Student: The target is the enamine deaminase RidA from Alphaproteobacteria, with this sequence: MIEHLTFSDGPKRVGPFSHAVKSDTYLFVTGQMPTLENEPSKLVSNDIRDQTHQVIKNLSTVLKKSNVPWENIIFVRIYLVNFQDFDIVNKIYETYFSKDKLPARTCIGVTGLAVGASIEIDLIAKT

The starting minibinder is: DEILEALREIVGSDDFPQDLAEKLAEQVEENPDEFAKNRDFLTDTLIYPLKLPGFYDDDGKITPAAAERLIEKIEDFIEELEQ

Folding the sequences together gives this model.
């Protein structure tokens, strides 16, 4: 069974995609930008530390609205425009997970992200 | 400051162990310069993660899993100070 989840509140969608898609026991969460809630074209700031915290908060909002616990994340993809941000992003990212429950992860450099963001993250969680 | 406010919120949680709360308060009093030096780290480890919606239940209380994670990070920090 495939369910396409869209929410009237939370991080705004600015294109042709769902907030998340549930397929059997897996939830696929659309990539989040470090935008402020209800302001899809406004980044929290230009600072990578602020952006990393904000993108994680936006993912958590979608997971909560999908009734999926944060602890159920199994795979994370991180996209960085400036890969020299890798160490800073890692130090922040790890604060959100227990050392013995780290999800699988891919982190890559990209040419650019929407709205001029420096970081985007998507994830898969188990329902 | 913001770090001390975050610590107060953790201490007030029903799932937060009182012995750990006492250790943290003791370390803050004995090592105030270390807390000041590590402000950015503690901000990223305590203050911002406590704003995550998924760490709270529908009643606004921190979930047991989130509390356990935060306790782990506090224990690691105290252990580093004791070295």
């Amino acid at each position: 069974m495939i369910e396409h989840l869209t929410f009237s509140d939370g991080p705004k969608r600015v294109g042709p995609f769902s907030h998340a898609v549930k397929s059997d026991t897996y939830l696929f969460v659309t990539g989040q930008m470090p935008t402020l809630e209800n302001e899809p074209s406004k980044l929290v700031s230009n600072d990578i530390r602020d952006q990393t915290h904000q993108v994680i908060k936006n993912l958590s909002t979608v997971l909560k609205k999908s009734n999926v616990p944060w602890e159920n994340i199994i795979f994370v993809r991180i996209y960085l425009v400036n890969f020299q941000d890798f160490d800073i992003v890692n130090k922040i990212y790890e604060t959100y997970f227990s050392k013995d429950k780290l999800p699988a992860r891919t982190c890559i450099g990209v040419t650019g992200l929407a709205v001029g963001a420096s970081i985007e993250i998507d994830l898969i969680a188990k329902t | 400051d913001e770090i001390l406010e975050a610590l107060r919120e953790i201490v007030g949680s029903d799932d937060f162990p009182q012995d750990l709360a006492e250790k943290l308060a003791e370390q803050v009093e004995e090592n105030p310069d270390e807390f000041a030096k590590n402000r950015d780290f503690l901000t990223d480890t305590l203050i911002y993660p406590l704003k995550l919606p998924g760490f709270y239940d529908d009643d606004g209380k921190i979930t047991p899993a989130a509390a356990e994670r935060l306790i782990e990070k506090i224990e690691d920090f105290i252990e580093e100070l004791e070295q």

Tutor: Every structure and binding outcome here comes from prediction, and none has been measured.

Student: What happens in the first trial, with P53M and D58E in the binder?

Tutor: Predicted affinity falls sharply. In the binder's loop, Pro53 makes a backbone hydrogen bond to target Lys64, which Asp58 only grazes. The variant has no reliable pose. Proline's rigidity may help shape the loop, but the two effects cannot be separated.

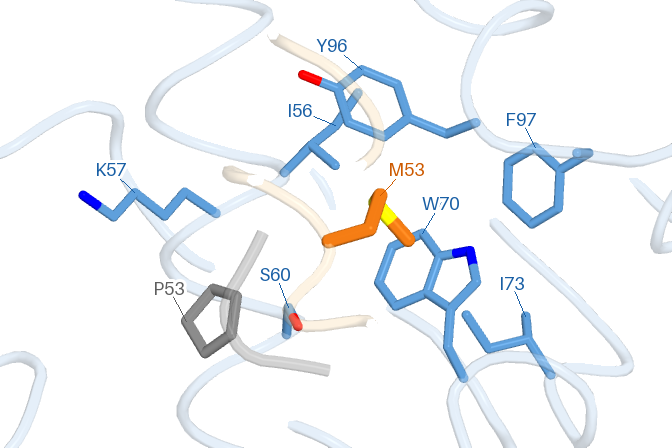
P53M is laid onto the earlier pose near target Ser60, Trp70 and Tyr96, with the old side chain gray, the new one orange and target residues blue. In every panel, a dashed line is a polar contact in that particular model; the text goes by what most predictions agree on, which may be fewer bonds.

Student: What about L52G?

Tutor: It is predicted to bind far more weakly. The binder's Leu52 reaches from the loop to nestle among target Ile56, Lys57, Ser60, Trp70 and Tyr96. With glycine, no convincing complex emerges, probably because nothing fills that largely hydrophobic site.

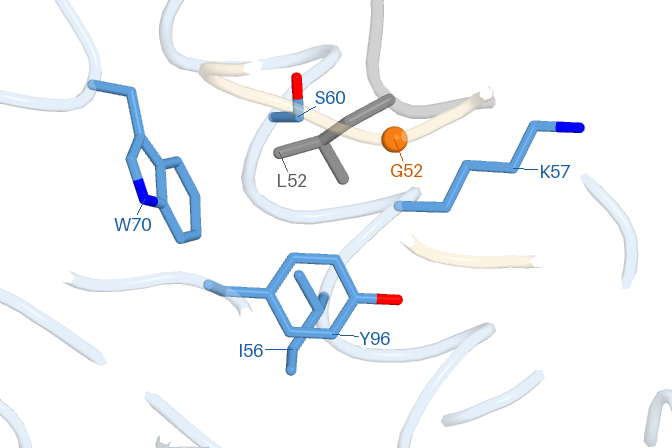
L52G is shown among target Ile56, Lys57, Ser60, Trp70 and Tyr96.

Student: And P53D with A65E?

Tutor: The calculation disfavors the pair. It replaces the loop proline beside target Lys64 and the binder's Ala65, which rests against target Glu71 from helix 4. The new contacts are uncertain, though a looser loop or repulsion between glutamates could be responsible.

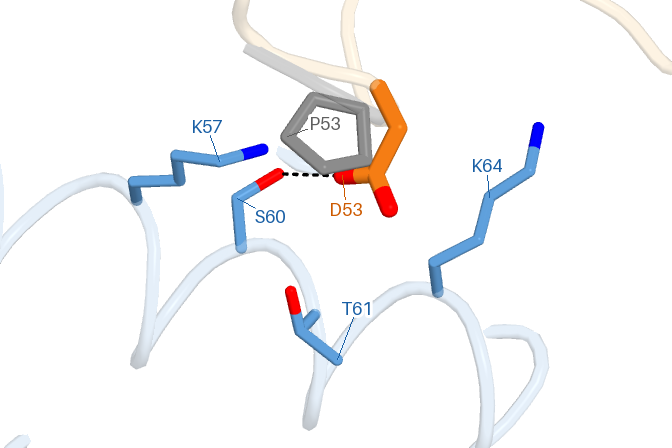
P53D appears beside target Lys57, Ser60, Thr61 and Lys64.

Student: How does F55K fare?

Tutor: Computed binding goes down steeply. Phe55 in the binder's loop lies against target Trp70, and the lysine variant cannot be placed with confidence. A flexible, charged side chain is presumably a poor replacement for a ring against that aromatic surface.

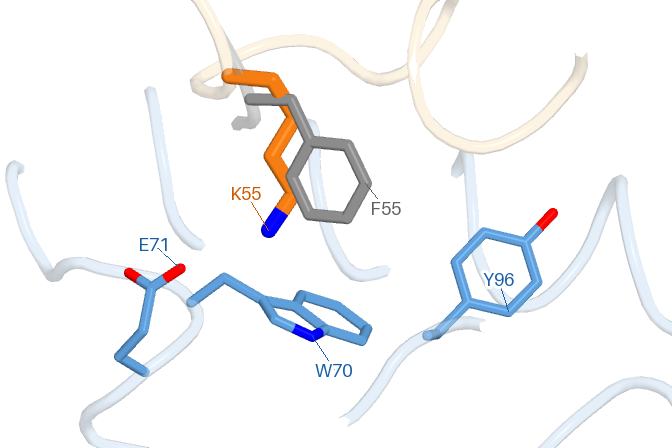
F55K is drawn with target Trp70, Glu71 and Tyr96.

Student: What do E72K and K73R do together?

Tutor: The variant is predicted to bind worse. On binder helix 4, Glu72 touches target Ser98 and Lys99 and hydrogen-bonds to the latter's backbone. Binder Lys73 bonds to the backbone of target Glu94 and Phe97 and touches Thr95. Reversing the charge at 72 might ease repulsion from target Asp100, but it puts a positive charge by Lys99. Without a dependable pose, neither substitution can be singled out.

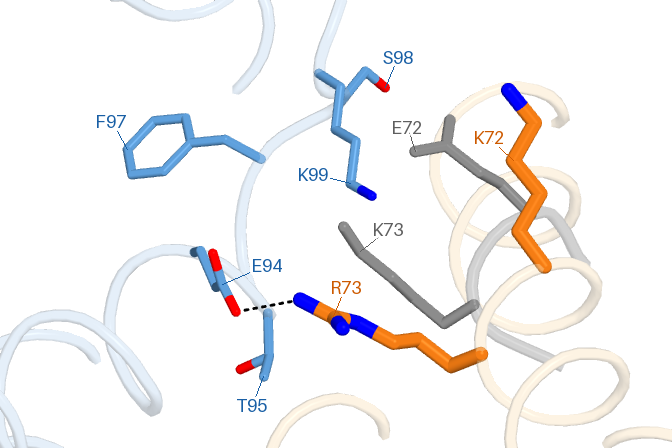
E72K and K73R are shown with target Glu94, Thr95, Phe97, Ser98 and Lys99.

Student: How about D58E with R69E?

Tutor: That pair is strongly disfavored by the calculation. Binder Asp58 hardly reaches the target, but Arg69 on helix 4 forms a salt bridge with target Glu71, bonds to the backbone of Tyr96 and leans on Tyr96 and Phe97. The variant's placement is unresolved. An acid facing Glu71 is a plausible cause, though this trial does not isolate it.

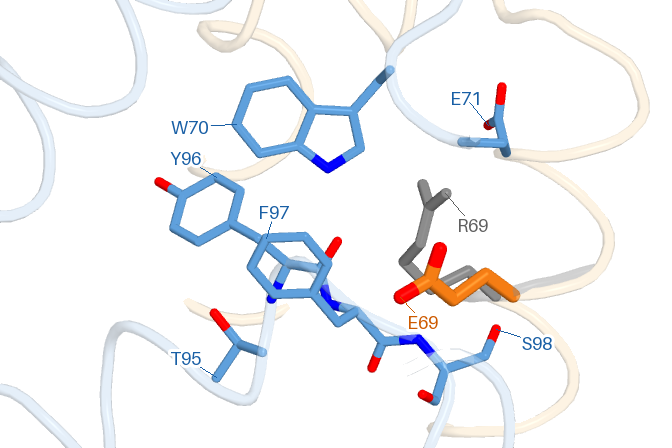
R69E is laid onto the earlier pose near target Glu71, Tyr96 and Phe97.

Student: What comes of G54S with E68A?

Tutor: Predicted affinity rises, and this design becomes the incumbent. The binder's Gly54 offers only a backbone hydrogen bond to target Ser60. Serine keeps it, adds hydrogen bonds to Ser60's side chain and backbone, and touches target Trp70. Nearby, binder Pro53 now rests on target Lys64, binder Asp58 forms a salt bridge with that lysine, and binder Phe55 meets target Tyr96. Position 68 on helix 4 makes no lasting contact either way, so the contacts suggest a better-seated loop, although neither substitution is tested alone.

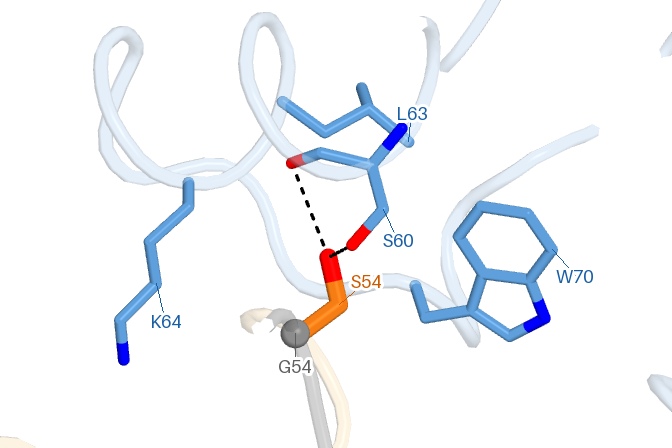
G54S is drawn beside target Ser60, Leu63, Lys64 and Trp70.

Student: On that incumbent, what do S54V and E72Q give?

Tutor: The variant is predicted to bind more weakly. Binder Val54 touches target Ser60, Lys64 and Trp70 but makes none of serine's hydrogen bonds, and binder Gln72 only brushes target Lys99. The binder's Leu52 also loses contact with target Ile56, Ser60 and Trp70. Branched valine may displace the loop, though the losses at 72 could matter too.

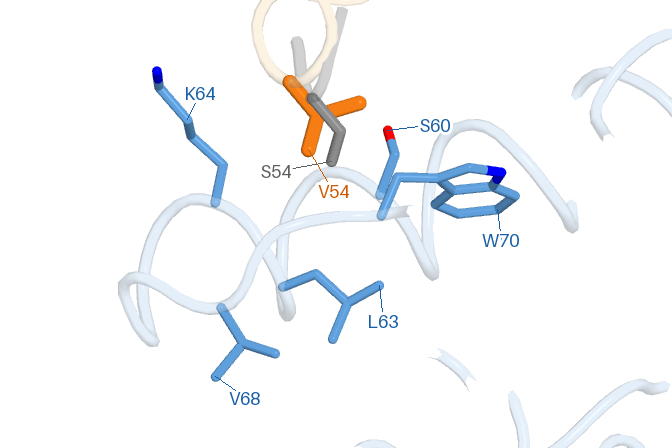
S54V appears near target Ser60, Lys64 and Trp70.

Student: And R69D with K73R?

Tutor: Computed binding drops a long way. In the incumbent, Arg69 bonds to the backbone of target Thr95 and lies against Tyr96 and Phe97, while binder Lys73 bonds to the backbone of target Glu94 and Phe97. No trustworthy pose remains. Aspartate lacks arginine's reach and its hydrogen-bond donors, which may explain the drop, but K73R could contribute.

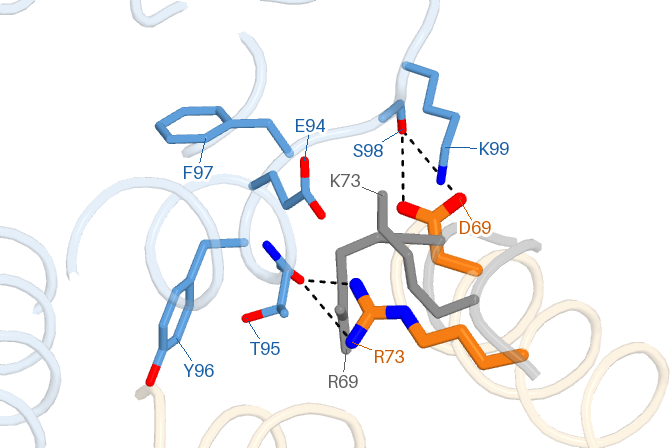
R69D and K73R are shown along target residues Glu94 through Lys99.

Student: What is the outcome for D44Y with E72L?

Tutor: It is predicted to bind much worse. Asp44 on binder helix 3 forms a salt bridge with target Arg49, hydrogen-bonds to His53, touches His53 and Ile92, and makes a backbone hydrogen bond with Thr95. The variant has no clear pose. Bulky, neutral tyrosine probably suits this site poorly, and leucine also removes the acid beside target Lys99.

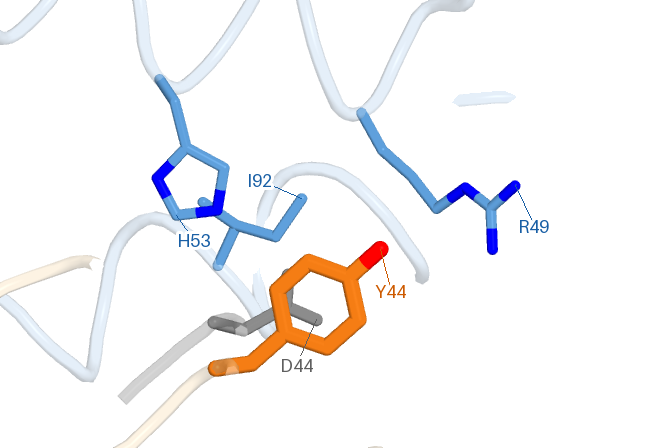
D44Y is drawn with target Arg49, His53 and Ile92.

Student: What does D44G do alone?

Tutor: Predicted affinity falls. Binder Gly44 only skims target His53 and Thr95, and the salt bridge and hydrogen bonds are gone. This single substitution suggests that aspartate's charge and polar contacts are useful in themselves.

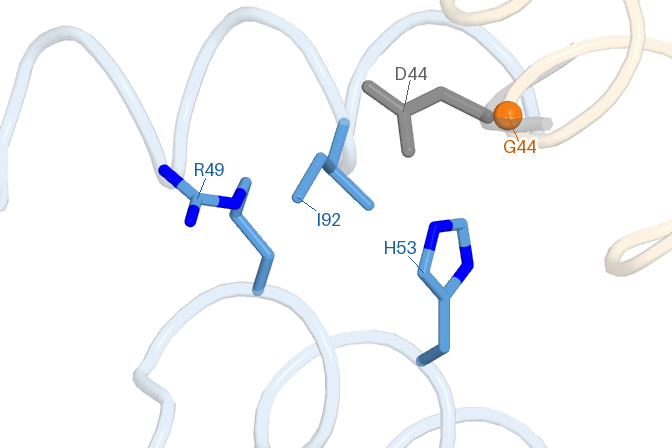
D44G is shown beside target Arg49, His53 and Ile92.

Student: How do D1S and Q18N fare?

Tutor: The calculation favors them, and both join the incumbent. Position 1 is at the binder's amino terminus and position 18 is in helix 2. Neither has a steady contact with the target before or after, so the contacts do not explain the gain.

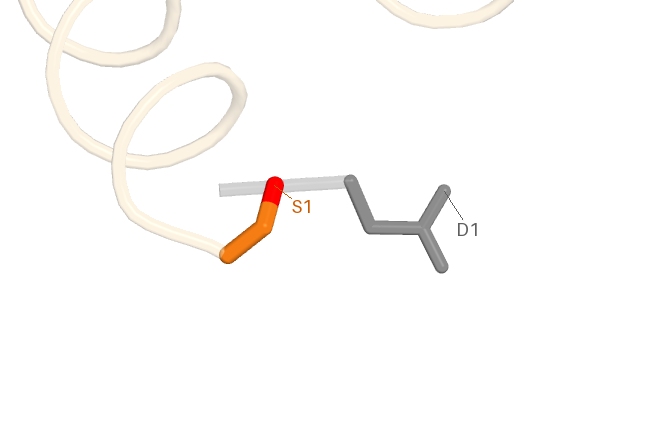
D1S is shown with the old binder laid onto the new pose and no target residue close enough to draw.

Student: What about I71A?

Tutor: It is predicted to bind more tightly and is carried forward. Neither side chain at this helix 4 position engages the target. Elsewhere, binder Asp40 loses a salt bridge to target Arg49, binder Asp44 leaves target Ile92, and binder Phe55 leaves target Tyr96. Those losses offer no explanation for the improvement.

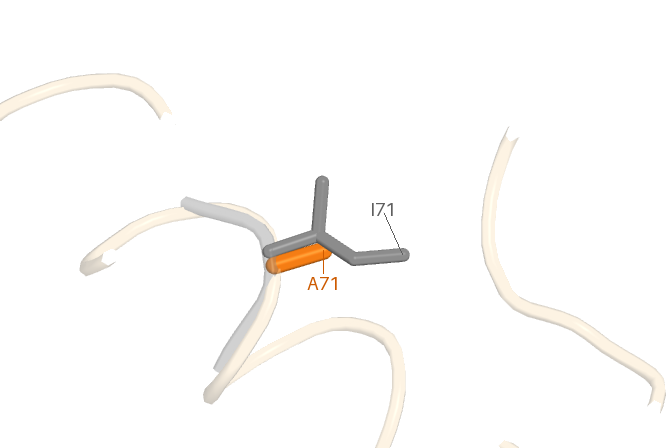
I71A is shown with no target residue close enough to draw.

Student: What happens with L52N and F77Y?

Tutor: Computed binding goes down. Binder Asn52 keeps leucine's contacts with target Lys57 and Ser60 but loses Ile56, Trp70 and Tyr96, although binder Phe55 regains Tyr96. Position 77 on helix 4 has no steady target contact either way. Lost hydrophobic packing is a likely factor, but both substitutions may count.

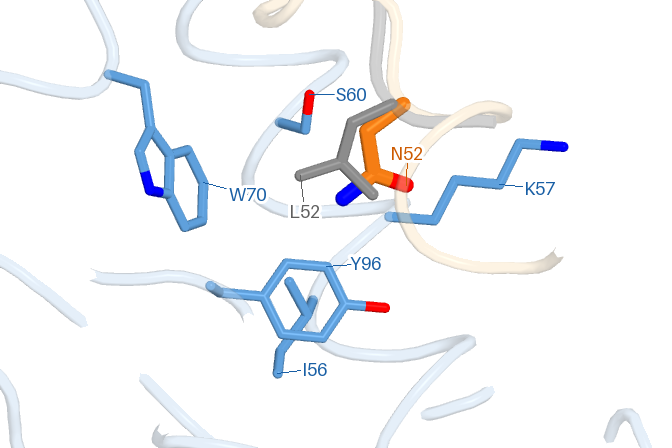
L52N appears among target Ile56, Lys57, Ser60, Trp70 and Tyr96.

Student: And K51E with L52N?

Tutor: This pair is also predicted to bind worse. On binder helix 3, Lys51 scarcely meets target Lys57, whereas Glu51 forms a salt bridge with it. Binder Asn52 retains only target Ser60 and Tyr96. The binder's Asp40, Ser54 and Phe55 gain contacts with target Arg49, Ser60 and Tyr96, respectively, yet all this apparently cannot make up for the leucine.

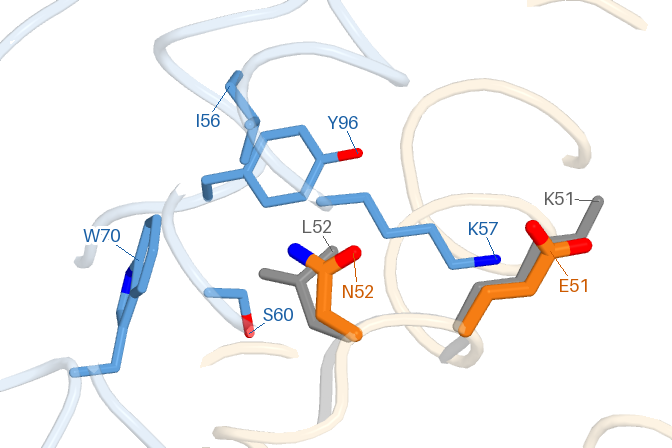
K51E and L52N are drawn with target Ile56, Lys57, Ser60, Trp70 and Tyr96.

Student: What does F77Y do by itself?

Tutor: It is disfavored by the calculation. Neither ring makes a lasting target contact, while binder Asp44 regains target Ile92 and binder Phe55 regains target Tyr96. The contacts leave this decline unexplained.

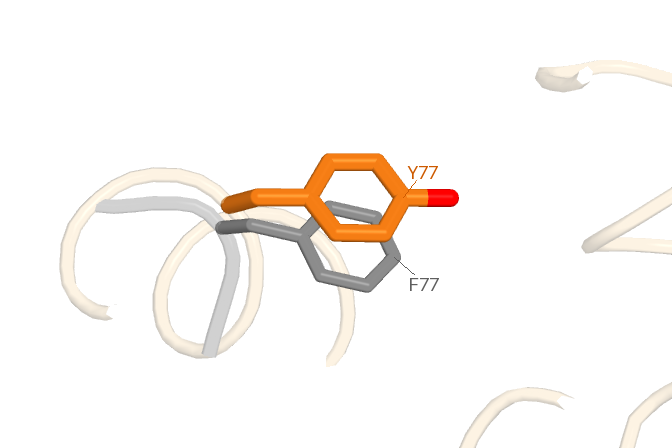
F77Y is shown with no target residue near enough to include.

Student: And L52N by itself?

Tutor: Predicted affinity falls a great deal. Binder Asn52 holds on to target Lys57 and Ser60 but loses Ile56, Trp70 and Tyr96. Binder Ser54 and Phe55 add packing against target Ser60 and Tyr96, respectively, but a polar amide seems ill suited to the leucine's site. The contacts do not show why the fall is larger here than in the paired trials.

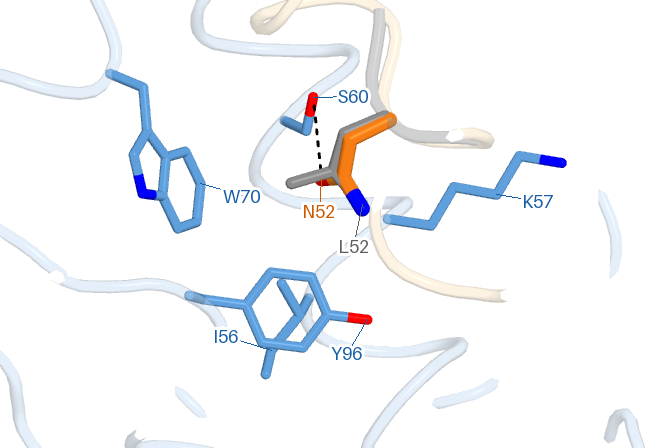
L52N is drawn against target Ile56, Lys57, Ser60, Trp70 and Tyr96.

Student: How about L4I with L52N?

Tutor: The variant is predicted to bind more weakly. Position 4 in binder helix 1 has no steady target contact with either side chain. Binder Asn52 hydrogen-bonds to the backbone of target Lys57 and touches Lys57 and Ser60, and the binder's Asp40, Ser54 and Phe55 again gain contacts. Leucine's hydrophobic packing is still missing, which probably outweighs these additions.

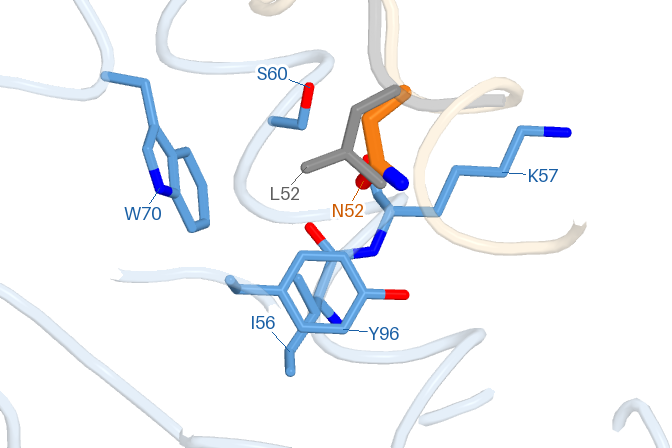
L52N is shown near target Ile56, Lys57, Ser60, Trp70 and Tyr96.

Student: Which design is best overall?

Tutor: The incumbent carrying D1S, Q18N, G54S, E68A and I71A is predicted to bind far better than the start, and its interface is modelled with confidence. Its sequence is: SEILEALREIVGSDDFPNDLAEKLAEQVEENPDEFAKNRDFLTDTLIYPLKLPSFYDDDGKITPAAAARLAEKIEDFIEELEQ

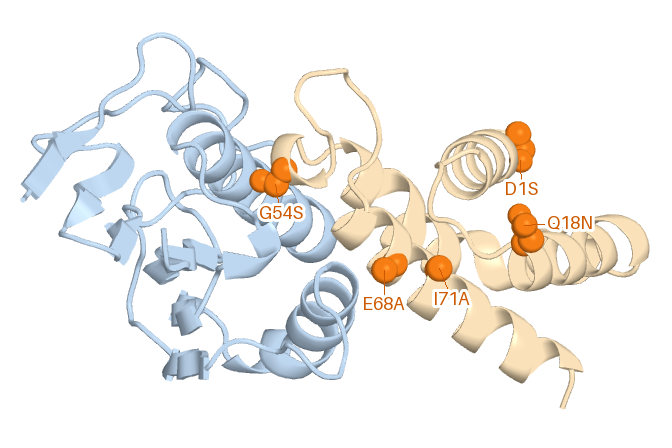
The whole final complex shows the target in pale blue and the binder in pale orange, with side chains that differ from the start as orange spheres.

Student: So what does this target want from a binder?

Tutor: The predictions favor a hydrophobic center on the binder's loop, with Leu52 against target Ile56, Trp70 and Tyr96, and aromatic Phe55 against that same tryptophan. Beside them, a small hydroxyl side chain at binder position 54 appears to suit target Ser60, while binder Pro53, Tyr56 and Asp58 engage target Lys64.

Around this center, they favor matched polar groups. A short acid at binder position 44 pairs with target Arg49 and His53. A long, basic side chain at binder position 69 reaches target Glu71 and the backbone around Tyr96. The binder's Glu72, Lys73 and Asp76 line the target from Glu94 to Lys99, though support for the helix 4 contacts comes only from paired substitutions or the modelled structure.

The predictions argue against glycine or asparagine at binder position 52, lysine at 55 and removing the acid at 44. Less directly, they discourage acids at 69, valine at 54 and replacing Pro53. In these trials, new polar contacts do not compensate for losing the central leucine, and positions away from the interface can shift computed binding in either direction.